Q: The target is a DUF6881 domain-containing protein, possibly just one domain of it: MAIQYYRRRWTESRGDEFSSWGPATYYFEVGDDGWPTRQIEIYDSGPTLRYGPGHEEDVFGLSAQARLDQLEDWQPWAISKAEFEQAWQDMH

The starting binder is a nanobody: QWQLVESGGGLVQAGGSLRLSCTASGFRFRFLNLGWYRQTAGNEREWVALIKRDGSTEYADSVKGRFTISRDNAKNTVYLQMNSLKPEDTAVYYCTADYANRGPLSVEYWGQGTPVTVSS

Modelled complex:
């Protein structure tokens, strides 16, 4: 399959020492093998985090390790490449 | 397709030892936190042990000092060494894996279990 892009609002907090950041908007770039290759997390009361090749982990955690195609149907959250690239380039 | 395959269960007399193994495939193993749970008939699953990707370990009080969890990243395998076994340790033992993902990808992976029977 082609590379897929998603945006999903997540209304629960993280559940760790960063729970005060509140809900977040998640973006994923997903390779043709079903694994995420880039991700963005935009927290309502916290920072914007970006992960990709060469930056898979920081002090705030590890980038998602999951095959999205084996978890659930993500099509309701599908977005264009252009929308993902805009979010990736923004400094929030 | 991911798999978690447990092995090493069986019948053992009280006071004896068993070593459980769980081999993971389809994972980025070095990023996993790995654990063991057990379940006796008619009861909820009980946490036993955890080894995090940084190598740190935690144990339930009921097994502390008798069980040791370890991992071999080269073999994609997590182990549970169970010593000084008691009849109360009789259960189906489940391997678990978790990347500590957050948000919509938070998922815990489970093996099918390996039965352990400790006879008195």
């Amino acid at each position: 399959m082609a590379i897929q892009y998603y945006r999903r609002r997540w209304t629960e907090s993280r559940g760790d020492e960063f729970s005060s950041w509140g809900p977040a908007t998640y973006y994923f770039e997903v390779g043709d093998d079903g694994w995420p290759t880039r991700q963005i997390e935009i927290y309502d009361s916290g920072p914007t985090l970006r992960y990709g090749p060469g930056h898979e982990e920081d002090v705030f955690g590890l980038s998602a390790q999951a095959r999205l195609d084996q978890l659930e149907d993500w099509q309701p959250w599908a977005i264009s490449k252009a929308e993902f690239e805009q979010a990736w380039q923004d400094m929030h | 397709q991911w798999q978690l395959v447990e092995s090493g269960g069986g019948l053992v007399q009280a006071g004896g030892s068993l070593r459980l193994s769980c081999t993971a495939s389809g994972f980025r193993f070095r990023f996993l936190n790995l654990g063991w749970y057990r379940q006796t008939a008619g009861n909820e699953r009980e946490w036993v042990a955890l080894i995090k990707r940084d190598g740190s370990t935690e144990y339930a009080d009921s097994v502390k000092g008798r069980f040791t969890i370890s991992r071999d990243n080269a073999k994609n395998t997590v182990y549970l060494q169970m010593n000084s076994l008691k009849p109360e340790d009789t259960a189906v033992y489940y391997c678990t894996a978790d990347y500590a993902n957050r948000g919509p990808l938070s998922v815990e992976y489970w093996g099918q279990g390996t039965p352990v029977t400790v006879s008195s």

A: Nothing here is measured in a lab; structures and outcomes alike are computed predictions.

Q: Would swapping the binder's P to N at position 104 and Y to F at 109 hurt its grip?

A: Yes, predicted binding weakens, so the starting design remains the parent. In CDR3, P104 nestles against target R8, W10, Y26 and W74, a largely aromatic patch that may suit proline better than polar asparagine. Binder Y109 only grazes the target. The mutant has no reliable pose.

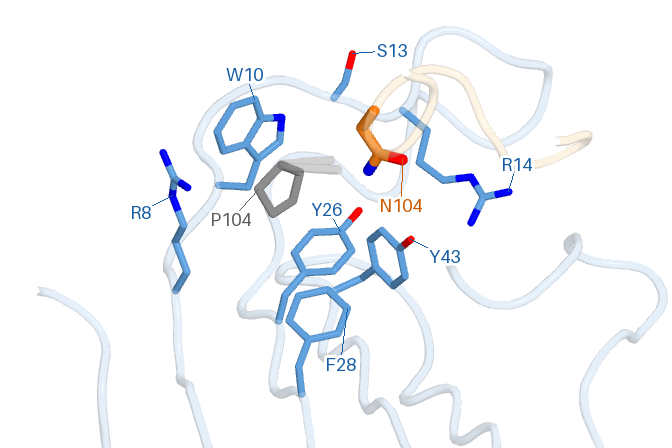
P to N at 104, overlaid on the parent's pose near target W10 and Y26 (old side chain gray, new orange, target blue). The close-ups each come from a single predicted structure, whose polar contacts are dashed; the text counts only contacts that most of the models share.

Q: With Y to F at 99 and L to K at 105, is binding tightened or loosened?

A: Loosened, by the look of the prediction. The parent's Y99 rests on target Q65, and its L105 among target F28, A64, A66, L68, L71 and W74. Burying a charge there is probably costly, though the mutant cannot be placed confidently.

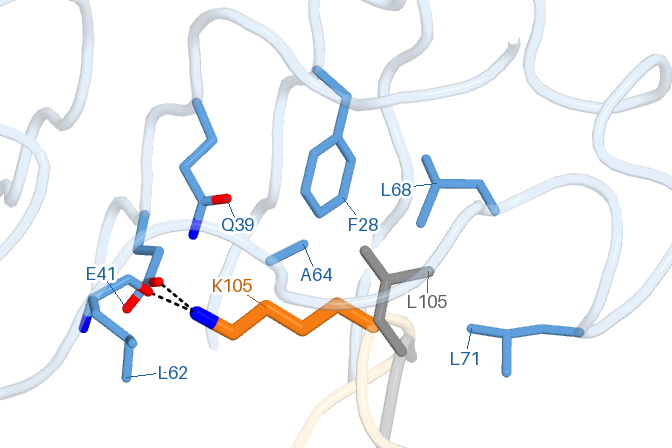
L to K at 105, near target F28, L68 and L71.

Q: Is Y to L at 99 with P to A at 104 enhancing, neutral or detrimental?

A: Detrimental, as modelled. The swaps remove rings that lean on target Q65 and the aromatic patch, respectively. Either loss could matter, and no dependable pose emerges.

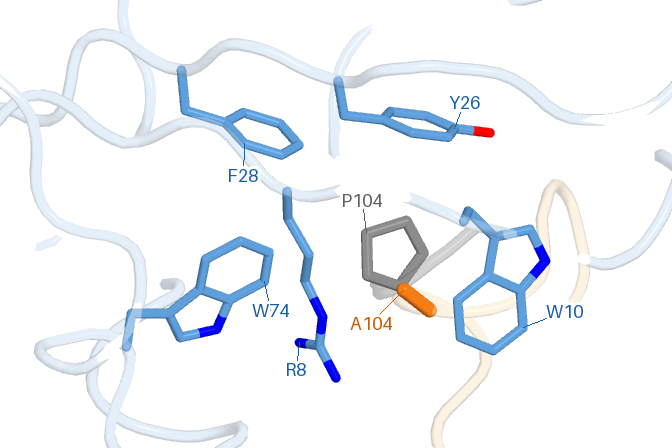
P to A at 104, near target W10, Y26 and W74.

Q: Does F to L at 31 with Y to Q at 109 undermine what the parent does well?

A: Yes, it undermines predicted binding. In CDR1, F31 lies against target L62 and Q65. Leucine may cover them less well, but the mutant's placement is uncertain.

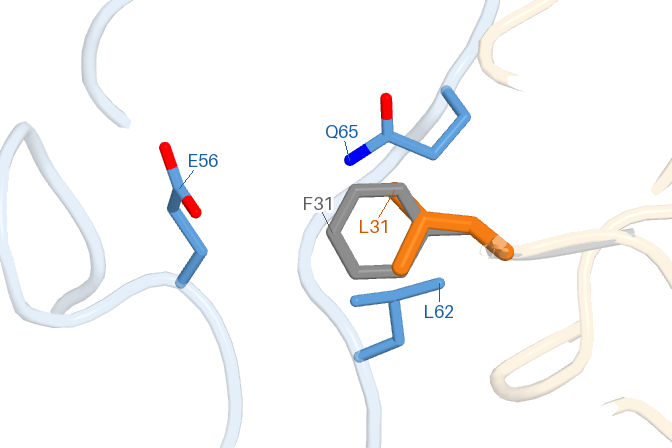
F to L at 31, overlaid on the parent's pose near target L62 and Q65.

Q: What happens with K to T at 52 and N to R at 101?

A: Predicted binding improves, and this mutant becomes the parent. Binder N101 contacts target A64 and Q65. Arginine instead forms a salt bridge with target E41, lies against R14 and Y26, and hydrogen-bonds to L62's backbone. The pose shifts, pairing binder R28 and R30 with target E57 in place of binder R53. These charge pairs may explain the gain, as position 52 in CDR2 makes no steady contact either way.

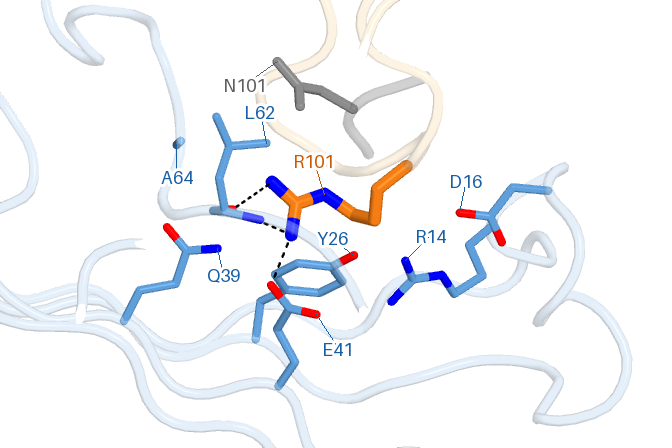
N to R at 101, with the old binder overlaid on the new pose, near target R14, Y26 and E41.

Q: Would R to S at 101 and R to L at 102 hurt the grip?

A: No, the predicted grip improves greatly, making this the parent. Serine gives up the salt bridge, but its backbone bonds to target Y26. Position 102 leaves target R14 for L62, A64 and Q65, and binder N33 gains a bond to target G15's backbone. Less positive charge near target R14 and new nonpolar packing plausibly both help.

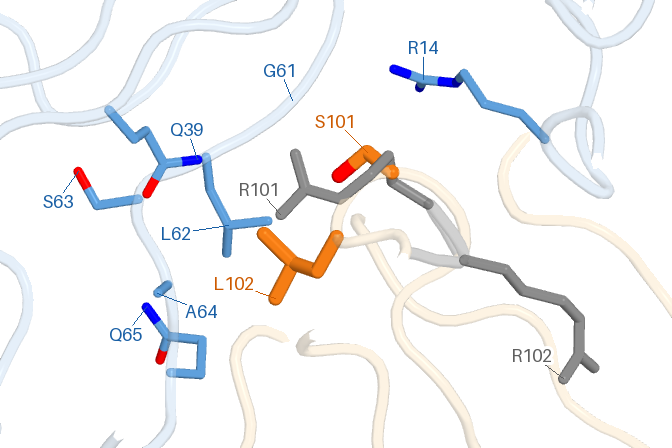
R to S at 101 and R to L at 102, near target R14, L62 and A64.

Q: With R to L at 28 and Y to Q at 99, is binding tightened or loosened?

A: Greatly loosened, in the prediction. Leucine still meets target L62 but cannot form arginine's salt bridge with E57. Tyrosine covers target L62 and Q65, whereas glutamine only brushes Q65.

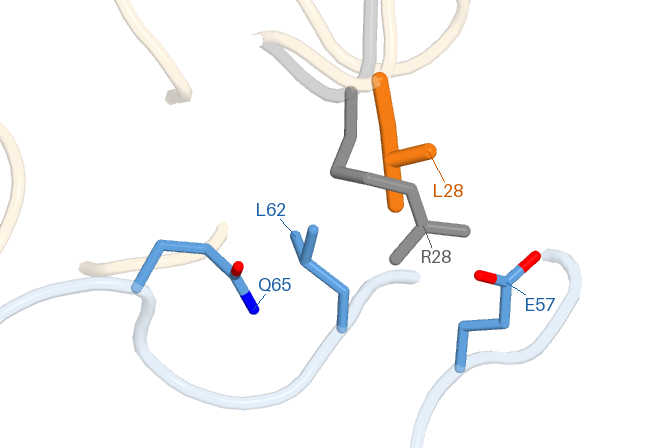
R to L at 28, near target E57 and L62.

Q: How would you classify Y to L at 99 with G to R at 103?

A: Strongly detrimental, as computed, with no trustworthy pose. Binder G103 skims target W10 and Y26, where arginine may not fit, and the tyrosine ring is lost too.

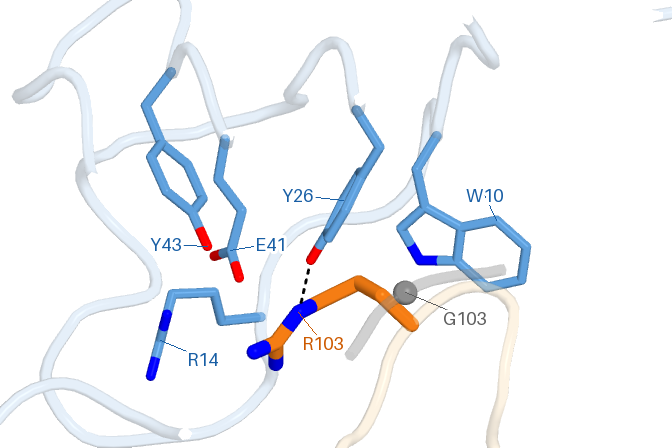
G to R at 103, near target W10, R14 and Y26.

Q: Does R to F at 28 with N to D at 33 undermine the parent?

A: Yes, predicted binding drops. Phenylalanine rests on target L62 and Q65 but forfeits the E57 salt bridge. Aspartate loses the bond to target G15's backbone, perhaps because it lacks asparagine's hydrogen-bond donor.

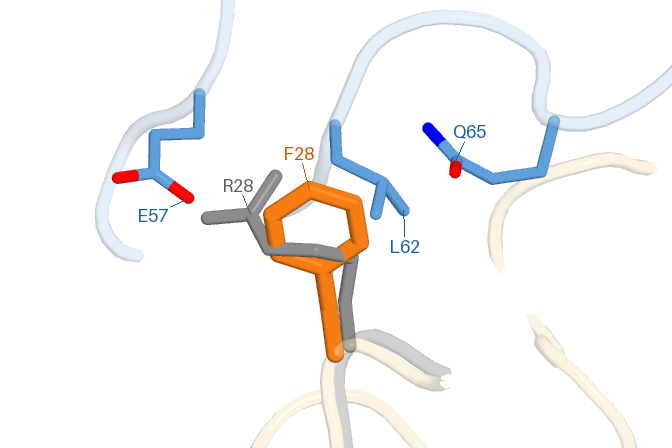
R to F at 28, near target E57, L62 and Q65.

Q: What happens with F to V at 31 and G to W at 103?

A: Predicted binding gets much weaker, and the pose is unresolved. Valine probably cannot span target E57, G61 and L62 as phenylalanine does, while tryptophan may crowd target W10 and Y26.

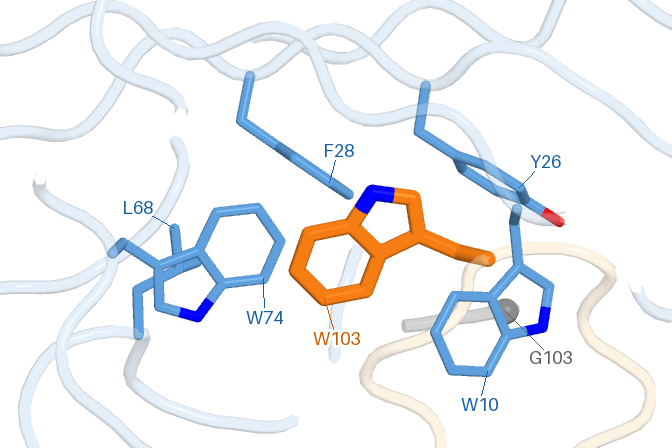
G to W at 103, overlaid on the parent's pose near target W10 and Y26.

Q: Would N to Q at 33 and G to V at 103 hurt the grip?

A: Yes, it is expected to weaken. Valine gains packing against target W10 and R14, but the longer glutamine loses the bond to G15. Binder S101 also loses its bond to target Y26, suggesting a disturbed loop.

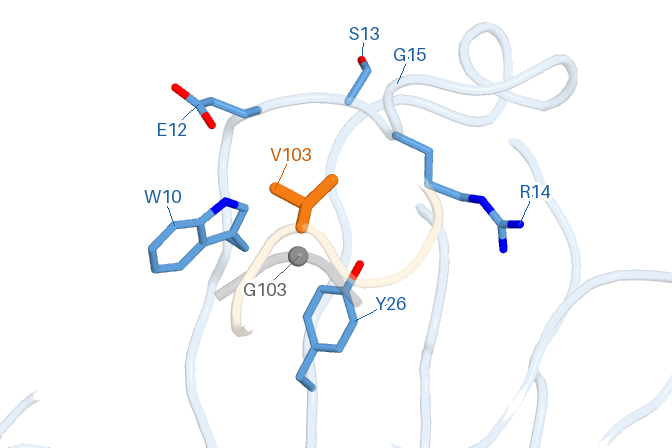
G to V at 103, near target W10 and R14.

Q: With N to D at 33 and G to I at 103, is binding tightened or loosened?

A: Much loosened, as modelled. No convincing pose shows why, though losing the bond to target G15 and adding bulk beside W10 are both candidates.

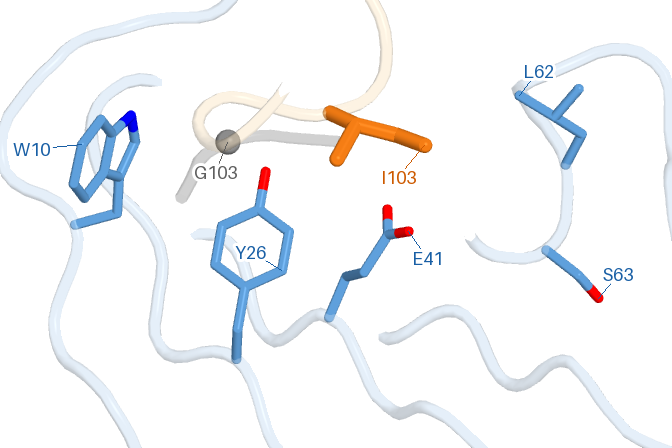
G to I at 103, overlaid on the parent's pose near target W10 and Y26.

Q: Is R to Q at 53 with S to E at 101 enhancing, neutral or detrimental?

A: Strongly detrimental, in the prediction. In CDR2, R53 forms salt bridges with target D16 and E17, while glutamine just hydrogen-bonds to D16. Glutamate at 101 settles against target R14, G61 and L62, possibly displacing binder L102, which loses its contact with L62. Neither swap is isolated.

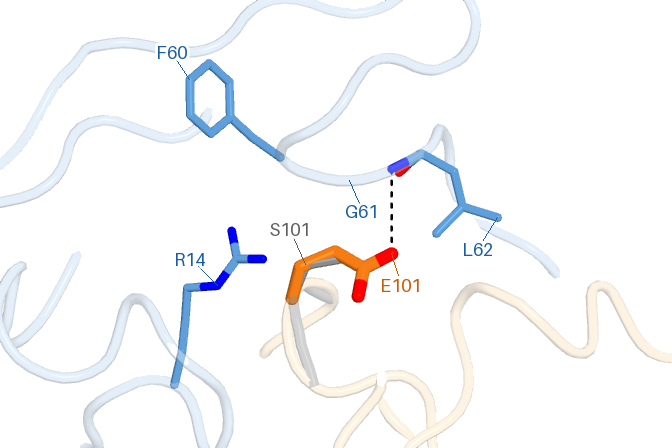
S to E at 101, near target R14, G61 and L62.

Q: Does F to Y at 31 with L to F at 102 undermine the parent?

A: Yes, predicted binding falls sharply. Tyrosine bonds to target E56, and residue 102 abandons target L62, A64 and Q65 for R14 and D16. The pose shifts, and binder R28 and R30 lose their salt bridges with target E57.

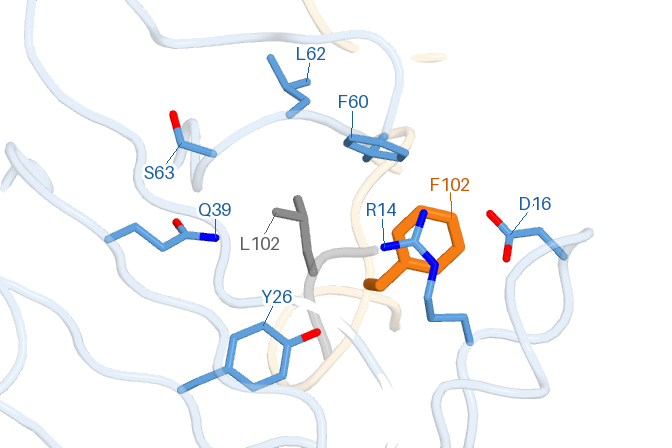
L to F at 102, near target R14, D16 and L62.

Q: What happens with L to I at 102 and P to E at 104?

A: Expected binding gets much weaker, with no credible pose. Glutamate's charge probably suits the aromatic patch poorly, though isoleucine's different branching could contribute.

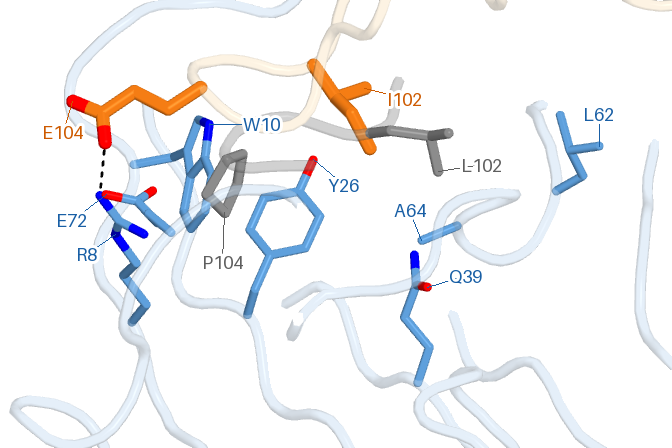
L to I at 102 and P to E at 104, near target W10, Y26 and L62.

Q: Would R to T at 53 and D to K at 98 hurt the grip?

A: No, the predicted grip improves, and this becomes the parent. Threonine only grazes target D16 and E17, sacrificing salt bridges but removing a positive charge beside target R14. Binder A100 gains a backbone bond with target G15, and binder G103 takes over from S101 in bonding to target Y26. Position 98 has no steady contact before or after, so the contacts leave the cause unclear.

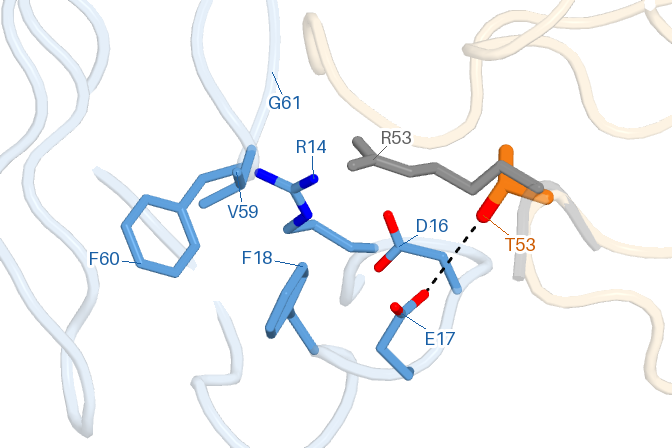
R to T at 53, near target R14, D16 and E17.

Q: With F to Y at 31 and Y to F at 99, is binding tightened or loosened?

A: Greatly loosened, by the look of the prediction. Tyrosine at 31 keeps phenylalanine's contacts and adds a hydrogen bond to target E57. Residue 99 loses target L62, and binder D54 loses target E17. Such modest changes hardly explain so large a drop.

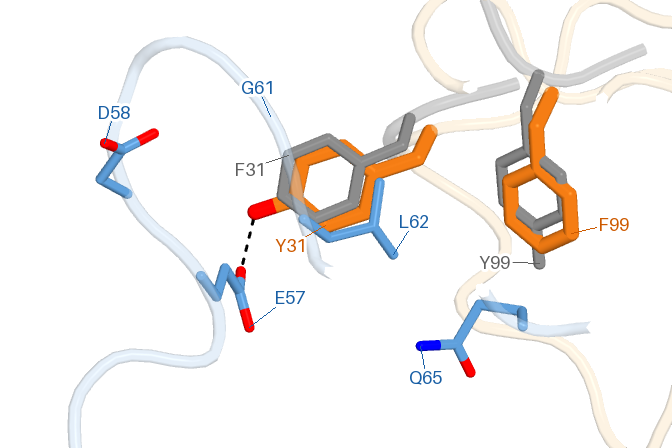
F to Y at 31 and Y to F at 99, near target E57, L62 and Q65.

Q: Which design comes out best?

A: The one carrying T52, T53, K98, S101 and L102, predicted to bind far better than the start, with a confidently modelled interface: QWQLVESGGGLVQAGGSLRLSCTASGFRFRFLNLGWYRQTAGNEREWVALITTDGSTEYADSVKGRFTISRDNAKNTVYLQMNSLKPEDTAVYYCTAKYASLGPLSVEYWGQGTPVTVSS

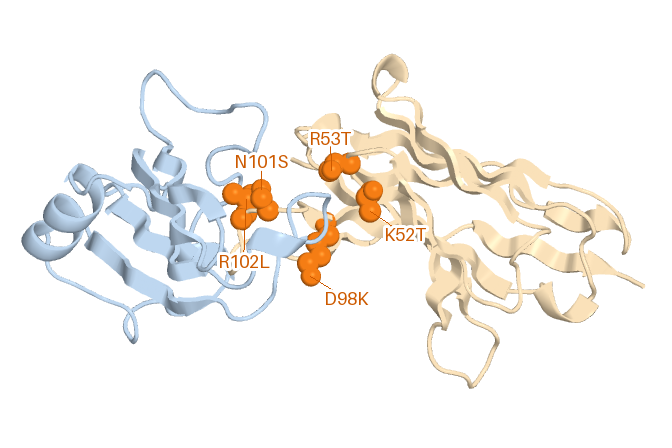
The final complex, with the target pale blue, the binder pale orange and side chains that differ from the start as orange spheres.

Q: What does this target want from a binder?

A: The predictions favor a nonpolar CDR3 tip: proline at 104 against target W10, Y26 and W74, leucine at 105 against target F28, L68 and L71, and leucine at 102 against target L62 and A64. Small residues fit alongside, with serine at 101 and glycine at 103.

They also favor arginines at 28 and 30 for target E57, phenylalanine at 31 and tyrosine at 99 around target L62, and asparagine at 33 for target G15's backbone. The salt bridges from position 53 appear dispensable.

They disfavor charge at 104 or 105, bulk at 103, tyrosine at 31 and losing arginine at 28. Because the swaps all come in pairs, each single-position preference remains an inference.